# Reading a minibinder's interface one mutant at a time

The target is a PF06133 family protein from Eubacteriales.

Target sequence: MDVIEMARQLGKEIQKDERYLDFQKARKESEENEELQKMIADFNLKRIAISQEGGKADRDEDKMQQLNEELREAYDSVMNHPAMMDFNLAKEDMDMMLQRVSAIINASADGEDPDLADYQAGGCGAGGCSGCSGCH

Starting binder: MSEERYEELRRRFLAAAEAGEILSPEEVEELVREAKEDPRLLLYAAAVLIAMMERLGREGGSPEKRESYRIALEALNRIVELMF

The predicted pose of the binder on its target:
Amino acid sequence: MDVIEMARQLGKEIQKDERYLDFQKARKESEENEELQKMIADFNLKRIAISQEGGKADRDEDKMQQLNEELREAYDSVMNHPAMMDFNLAKEDMDMMLQRVSAIINASADGEDPDLADYQAGGCGAGGCSGCSGCH
Amino acid sequence: MSEERYEELRRRFLAAAEAGEILSPEEVEELVREAKEDPRLLLYAAAVLIAMMERLGREGGSPEKRESYRIALEALNRIVELMF
């Protein structure tokens, strides 16, 4: 099997992987979560309120300070929402899988043994490389 | 964007947000550009800008701080259009 054909098979296996499937599910649940979408809308309304008050020649500085505090709280609420946190966690798991795949591919392109790429993170052992005195 | 550069930027953005760092106009523009390059950075860029705005609001309304606030708000609006 040529290299490109193997890469297409890898892509198919990624799409069957539980980390990919969990990411796709978490993304969809985030997009369809009415509570989360309402919280995002509220955050956006705070940004609009800040723009409106900040644009006034006679803007109220106490109101600006209160809106800044409310904006931060709204942002934190969105980012701490369970559906948003689930999305971010699932994304991290999928990204970690892709990093490992990339590391194996890159190590192979550098002439290293693909079967050992993850387990040789410490590099060549002392005296393990034939001619390693010239390794620099 | 490489994963190594992403992690470097993520750490920088988190540190800036925690400190309430006030960015120059040039630094704000660079933060927006970096977040556009890797969308995973959008949420951290927004946190930086919100923290900057909050600090500027507490420190008072000199003309320079009002201009910095305006720049941060405009950048935040651009970031948010890409997040949701």
């Amino acid at each position: 099997m040529d290299v490109i054909e193997m890469a297409r098979q890898l892509g198919k296996e990624i799409q069957k992987d539980e980390r990919y499937l969990d990411f796709q599910k978490a993304r969809k649940e985030s997009e369809e979560n009415e509570e989360l979408q309402k919280m995002i809308a509220d955050f956006n309304l705070k940004r609009i309120a800040i723009s409106q008050e900040g644009g006034k020649a006679d803007r109220d500085e106490d109101k600006m300070q209160q809106l800044n505090e409310e904006l931060r709280e709204a942002y934190d609420s969105v980012m701490n929402h369970p559906a948003m946190m689930d999305f971010n966690l699932a994304k991290e798991d999928m990204d970690m899988m892709l990093q490992r795949v990339s590391a194996i591919i890159n190590a192979s392109a550098d002439g290293e043994d693909p079967d050992l790429a993850d387990y040789q993170a410490g590099g060549c052992g002392a005296g393990g490389c034939s001619g390693c005195s010239g390794c620099h | 964007m490489s994963e190594e550069r992403y992690e470097e930027l993520r750490r920088r953005f988190l540190a800036a947000a925690e400190a309430g760092e006030i960015l120059s106009p040039e630094e704000v523009e660079e933060l927006v550009r970096e977040a556009k390059e890797d969308p995973r950075l959008l949420l951290y860029a927004a946190a930086v800008l919100i923290a900057m705005m909050e600090r500027l609001g507490r420190e008072g309304g000199s003309p320079e701080k009002r201009e910095s606030y305006r720049i941060a708000l405009e950048a935040l609006n651009r970031i948010v259009e890409l997040m949701f």

All structures and binding changes here are computed predictions, not measurements.

## R66Y

The calculations indicate that R66Y, in binder helix 4, strongly disfavors complex formation. Arginine forms a salt bridge with target E61, despite lying against the positive R59. Tyrosine cannot form that bridge, which may explain the loss, though the mutant has no reliable pose to inspect. The starting design remains the parent, the best so far on which each mutant is built.

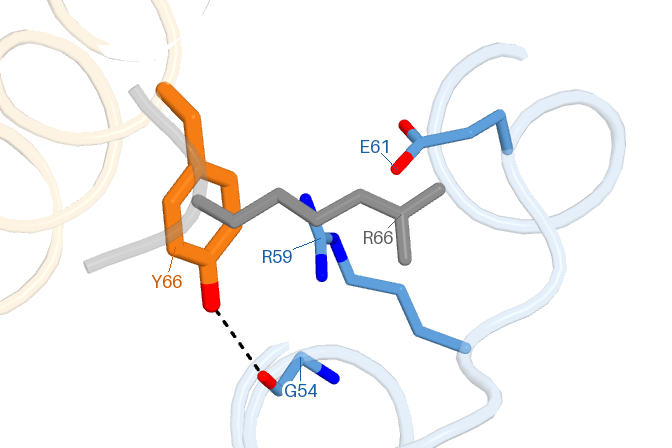
R66Y near target R59 and E61, with the old side chain gray, the new one orange and target residues blue. Each close-up shows one of several predicted models, with close polar atoms joined by dashes; the text goes by what most predictions agree on, which may be fewer bonds.

## F84V

The binder's terminal residue gets F84V, and predicted binding declines steeply. Phenylalanine lies on a hydrophobic patch of target I40, F43, V78 and M79. Valine is probably too short to span it, and no convincing complex emerges. F84 stays.

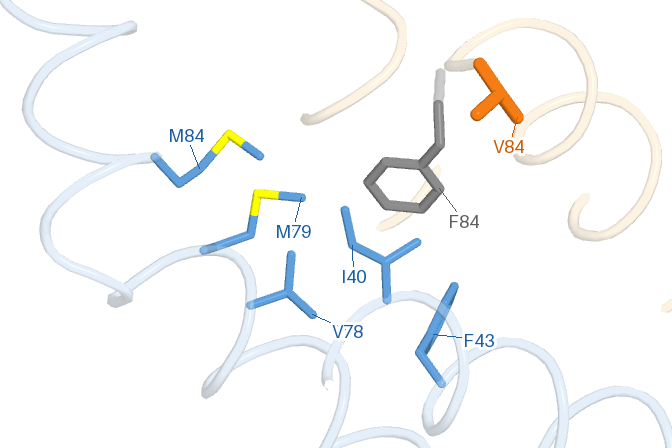
F84V laid onto the parent's pose, with target I40, F43, V78 and M79.

## G57A

With G57A in binder helix 3, predicted binding is stronger than the parent's. Glycine only grazes target N68, whereas alanine rests against it. That small contact may help, as may alanine's greater preference for helices. This mutant becomes the parent.

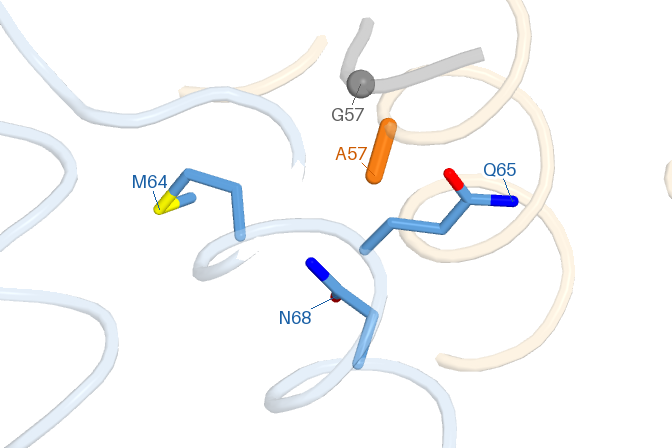
G57A beside target M64, Q65 and N68.

## A57L

Built from that parent, A57L is predicted to bind neither more nor less tightly. Leucine keeps target N68, reaches M64 and Q65, and makes a backbone hydrogen bond to Q65. Contacts lost elsewhere, including binder I50 against target F43, may offset these gains. Alanine stays.

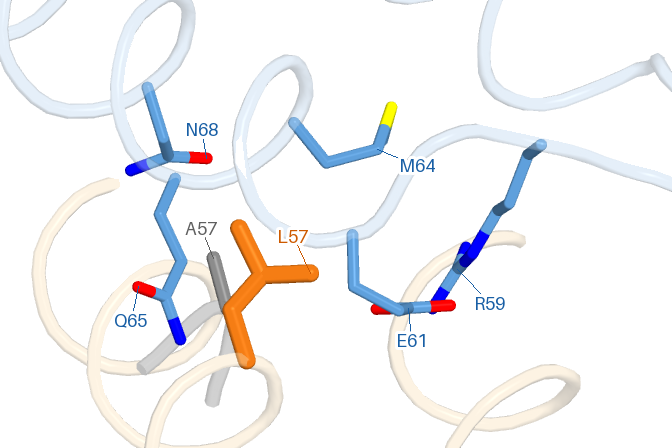
A57L with target M64, Q65 and N68.

## E54D

By calculation, E54D in helix 3 is neutral toward complex formation. The shorter aspartate keeps the salt bridge to target R72 but gives up packing against N68 and R72, so glutamate's extra reach seems to matter little. The parent is unchanged.

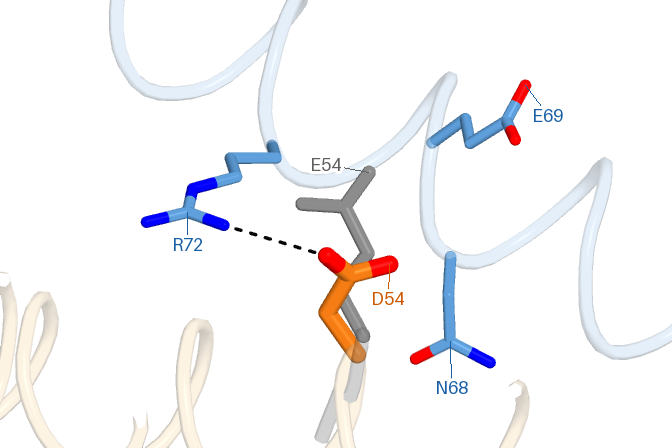
E54D near target N68, E69 and R72.

## I50M and E54K

I50M and E54K go into helix 3 together, and the result is a large drop in predicted binding. Methionine retains target L71, R72 and Y75 but loses F43. Lysine replaces the salt bridge to R72 with a positive side chain that only brushes target N68 and E69. Either mutation could be responsible, and neither is kept.

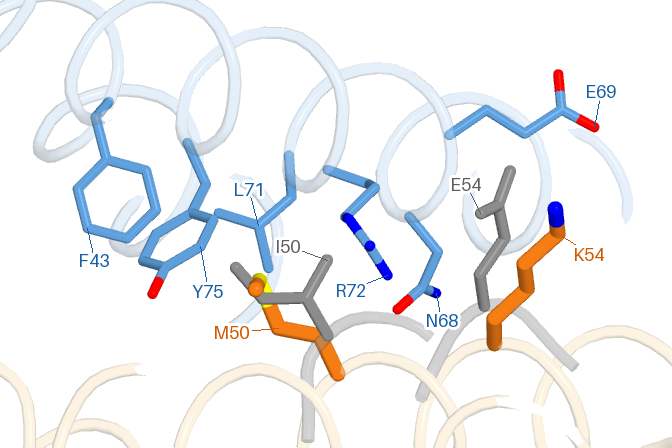
I50M and E54K with target F43, L71, R72 and Y75.

## A57Q and L82I

With A57Q and L82I in place, modelled binding about matches the parent's. Glutamine adds hydrogen bonds to target R59 and E61 and packing against M64 and Q65. In helix 4, isoleucine loses leucine's backbone hydrogen bond to target K91. The effects may cancel or both be small, and the pair is dropped.

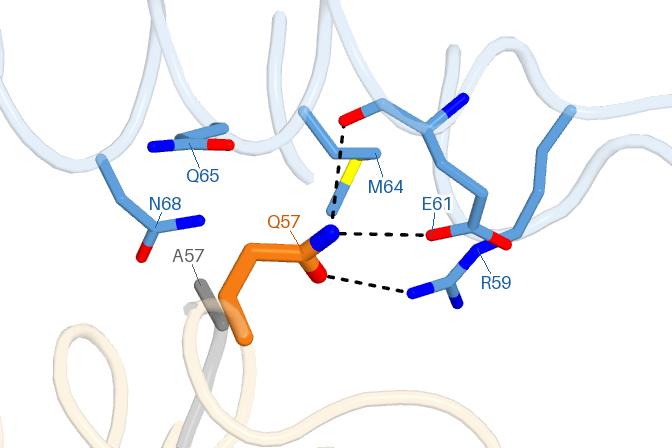
A57Q among target R59, E61, M64, Q65 and N68.

## A46R and M83I

The mutant carrying A46R in helix 3 and M83I in helix 4 is predicted to be a much weaker binder. Arginine still touches target Y75, as alanine does, but isoleucine loses methionine's hold on Y75 and M79. Binder I50 also parts from target F43 and L71. Disturbed hydrophobic packing is a plausible cause, though it cannot be pinned on one mutation. Both are discarded.

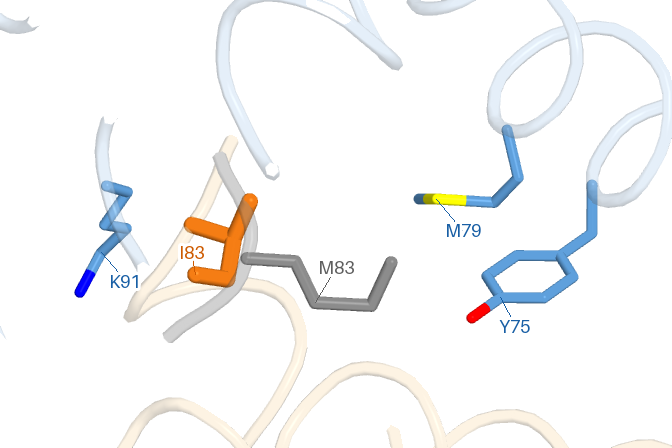
M83I near target Y75, M79 and K91.

## V80D

The calculations have V80D, in helix 4, heavily disfavoring the complex. Valine sits against target F43 and R47, while the mutant cannot be placed with confidence. Aspartate might seem a partner for R47, but burying a charge beside F43 probably costs too much. Valine stays.

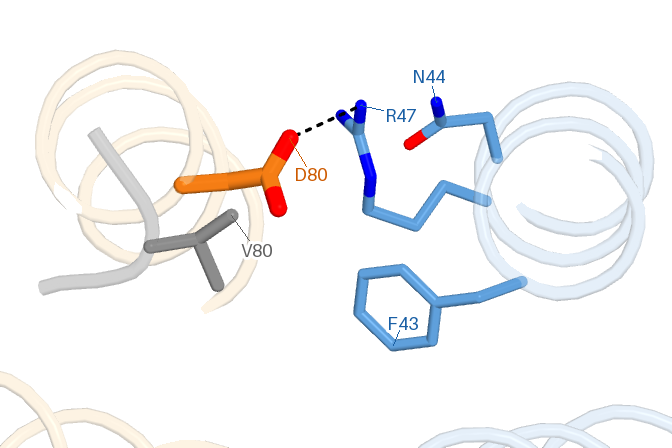
V80D beside target F43, N44 and R47.

## N77D

Helix 4 takes N77D, with essentially no change in predicted binding. The hydrogen bond to target R47 becomes a salt bridge, perhaps with no net benefit because a charged group is costlier to take out of water. The parent keeps N77.

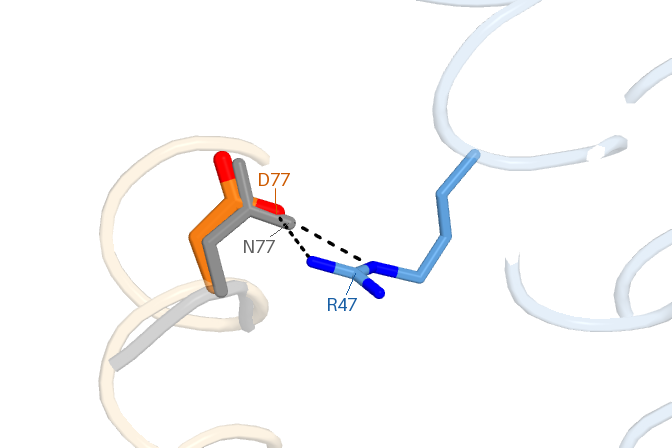
N77D beside target R47.

## V80R

With V80R, computed binding is far weaker than the parent's. Arginine keeps target F43 and R47 and adds N44, but brings its positive charge close to R47. Since both charges fare badly here, the site appears to need a compact nonpolar residue, and valine is retained.

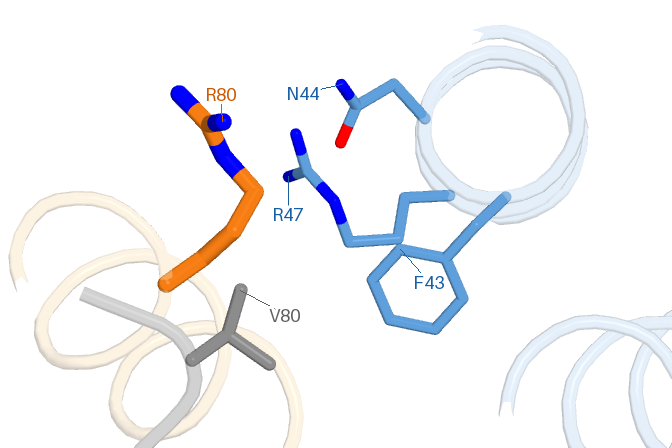
V80R with target F43, N44 and R47.

## N77Q

The N77Q mutant is expected to bind about as well as the parent. Glutamine loses the hydrogen bond and hardly meets target R47, which suggests that this bond contributes little. It is not carried forward.

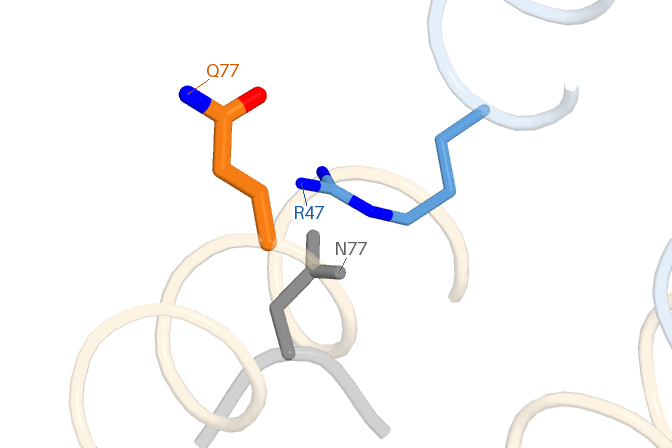
N77Q near target R47.

## E54Y

According to the calculations, E54Y favors complex formation. Tyrosine gives up the salt bridge to target R72 but packs against E69 as well as N68 and R72. A broad ring lying across these side chains may be worth more than an exposed charge pair. Binder M1 also gains a backbone hydrogen bond to target Q99. E54Y joins G57A in the parent.

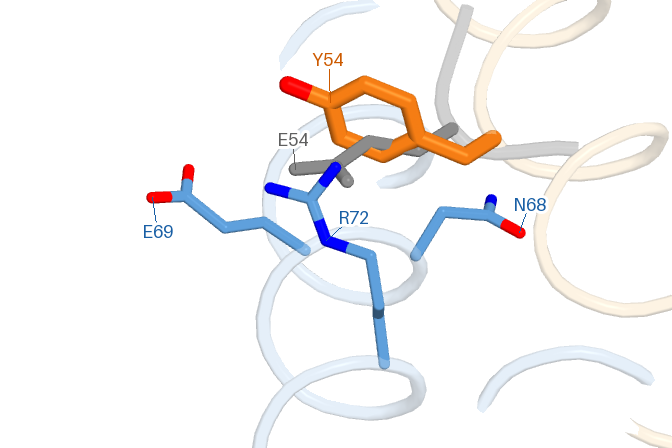
E54Y with target N68, E69 and R72.

## E3L and R66P

E3L in helix 1 is paired with R66P, and predicted binding declines. Binder E3 has only a glancing contact with target M96 to lose. Proline removes the contacts with target R59 and E61 and may strain helix 4, although binder K65 picks up a salt bridge to E61. R66P is the likelier cause, but is not tested alone. Neither is kept.

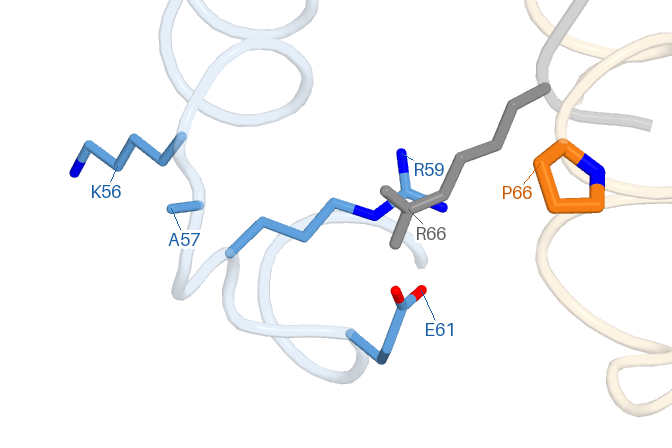
R66P near target R59 and E61.

## Y6R and L42I

With Y6R in helix 1 and L42I in helix 3, predicted binding stays near the parent's. Position 6 trades a faint contact with target E92 for packing against Y119, while position 42 just skims target K91 either way. Both look peripheral, and the parent stands.

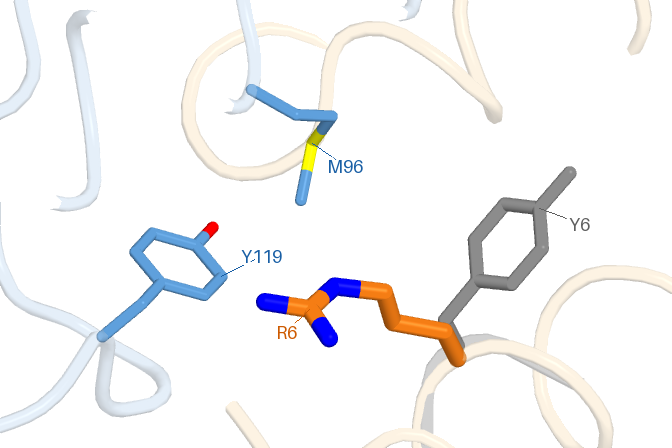
Y6R near target M96 and Y119, with the old binder laid onto the new pose.

## I50N

The I50N mutant is modelled as a far weaker binder. Binder I50 nestles among target F43, L71, R72 and Y75, and without it no dependable pose is found. Asparagine would likely leave a polar amide unsatisfied in this largely hydrophobic site. Isoleucine stays.

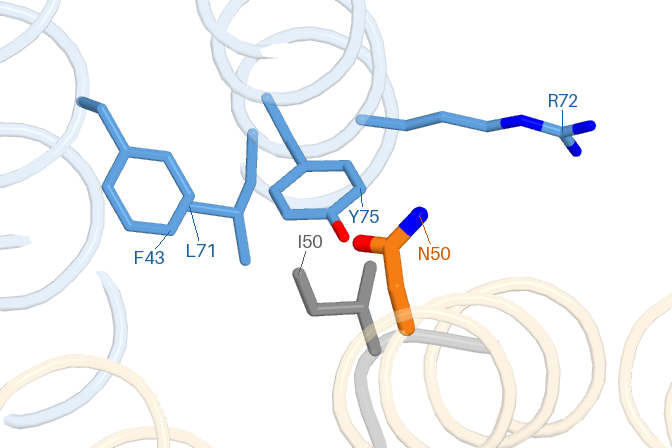
Binder I50N among target F43, L71, R72 and Y75.

## L43K and Y69H

The calculations show L43K in helix 3 and Y69H in helix 4 together favoring the complex. Lysine keeps the backbone hydrogen bond to target Y75, swaps contact with N88 for M79, and adds a salt bridge to E92. Histidine preserves the hydrogen bond to target N68 while losing tyrosine's packing against target I50 and M64. Binder K36 and P39 also gain contacts. The new salt bridge is an appealing explanation, but the credit belongs to the pair, and both enter the parent.

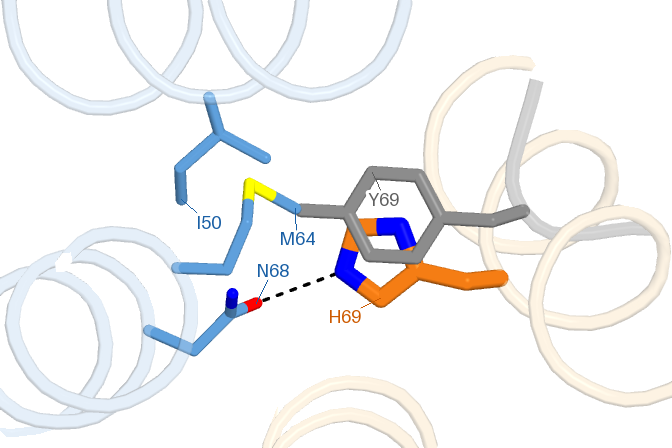
Y69H beside target I50, M64 and N68.

## R66D

R66D reverses a binder charge, and predicted binding holds steady. Aspartate bridges to target R59 and sits near the like-charged E61, mirroring arginine's arrangement. Either charge apparently finds a partner here, which tyrosine and proline cannot do. R66 is retained.

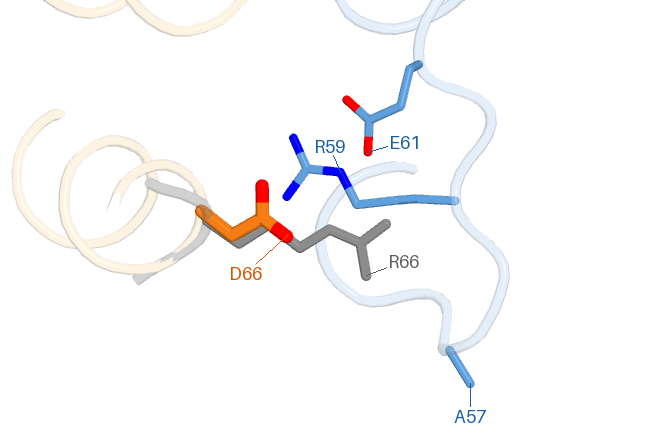
R66D with target R59 and E61.

## A57G

With A57G restoring glycine, expected binding is about the same as the parent's. Packing against target N68 fades to light contact with Q65 and N68. Alanine's earlier advantage may depend on its neighbors, since binder positions 54 and 69 have changed, but the contacts do not settle this. The parent keeps alanine.

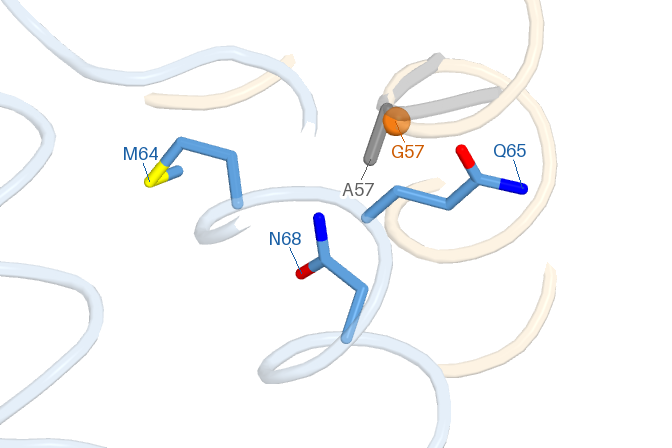
A57G near target M64, Q65 and N68.

## What this target wants

The best design carries L43K, E54Y, G57A and Y69H, and is predicted to bind far better than the start, with a confidently modelled interface.

Final binder: MSEERYEELRRRFLAAAEAGEILSPEEVEELVREAKEDPRLLKYAAAVLIAMMYRLAREGGSPEKRESHRIALEALNRIVELMF

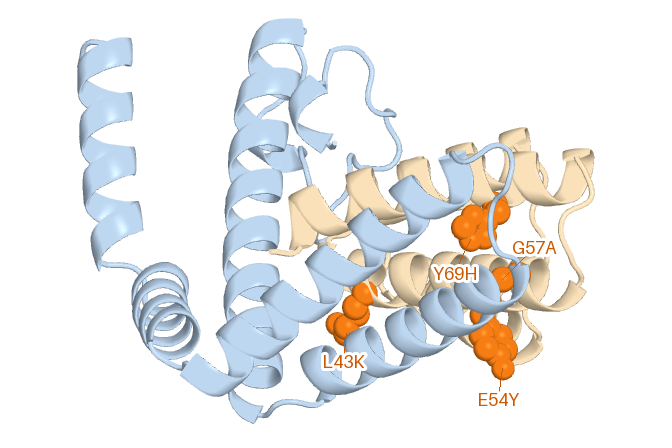
The final complex, with the target pale blue, the binder pale orange and side chains that differ from the start as orange spheres.

The predictions favor a hydrophobic core around target F43 and Y75: isoleucine at binder position 50, a compact nonpolar residue at 80 and a large aromatic at 84. They also support keeping binder A46 and M83, though these are only changed together.

Around that core, they favor tyrosine at binder 54 against target E69 and R72, the combination of binder K43 and H69, and a charge of either sign at 66 to pair with target R59 or E61. Binder 57 and 77 are permissive: alanine at 57 helps in one background, but larger residues there bring no clear gain, nor do the polar swaps at 77.

The changes to avoid, by these predictions, are polar or charged residues at binder 50 and 80, a small side chain at 84, and tyrosine or probably proline at 66.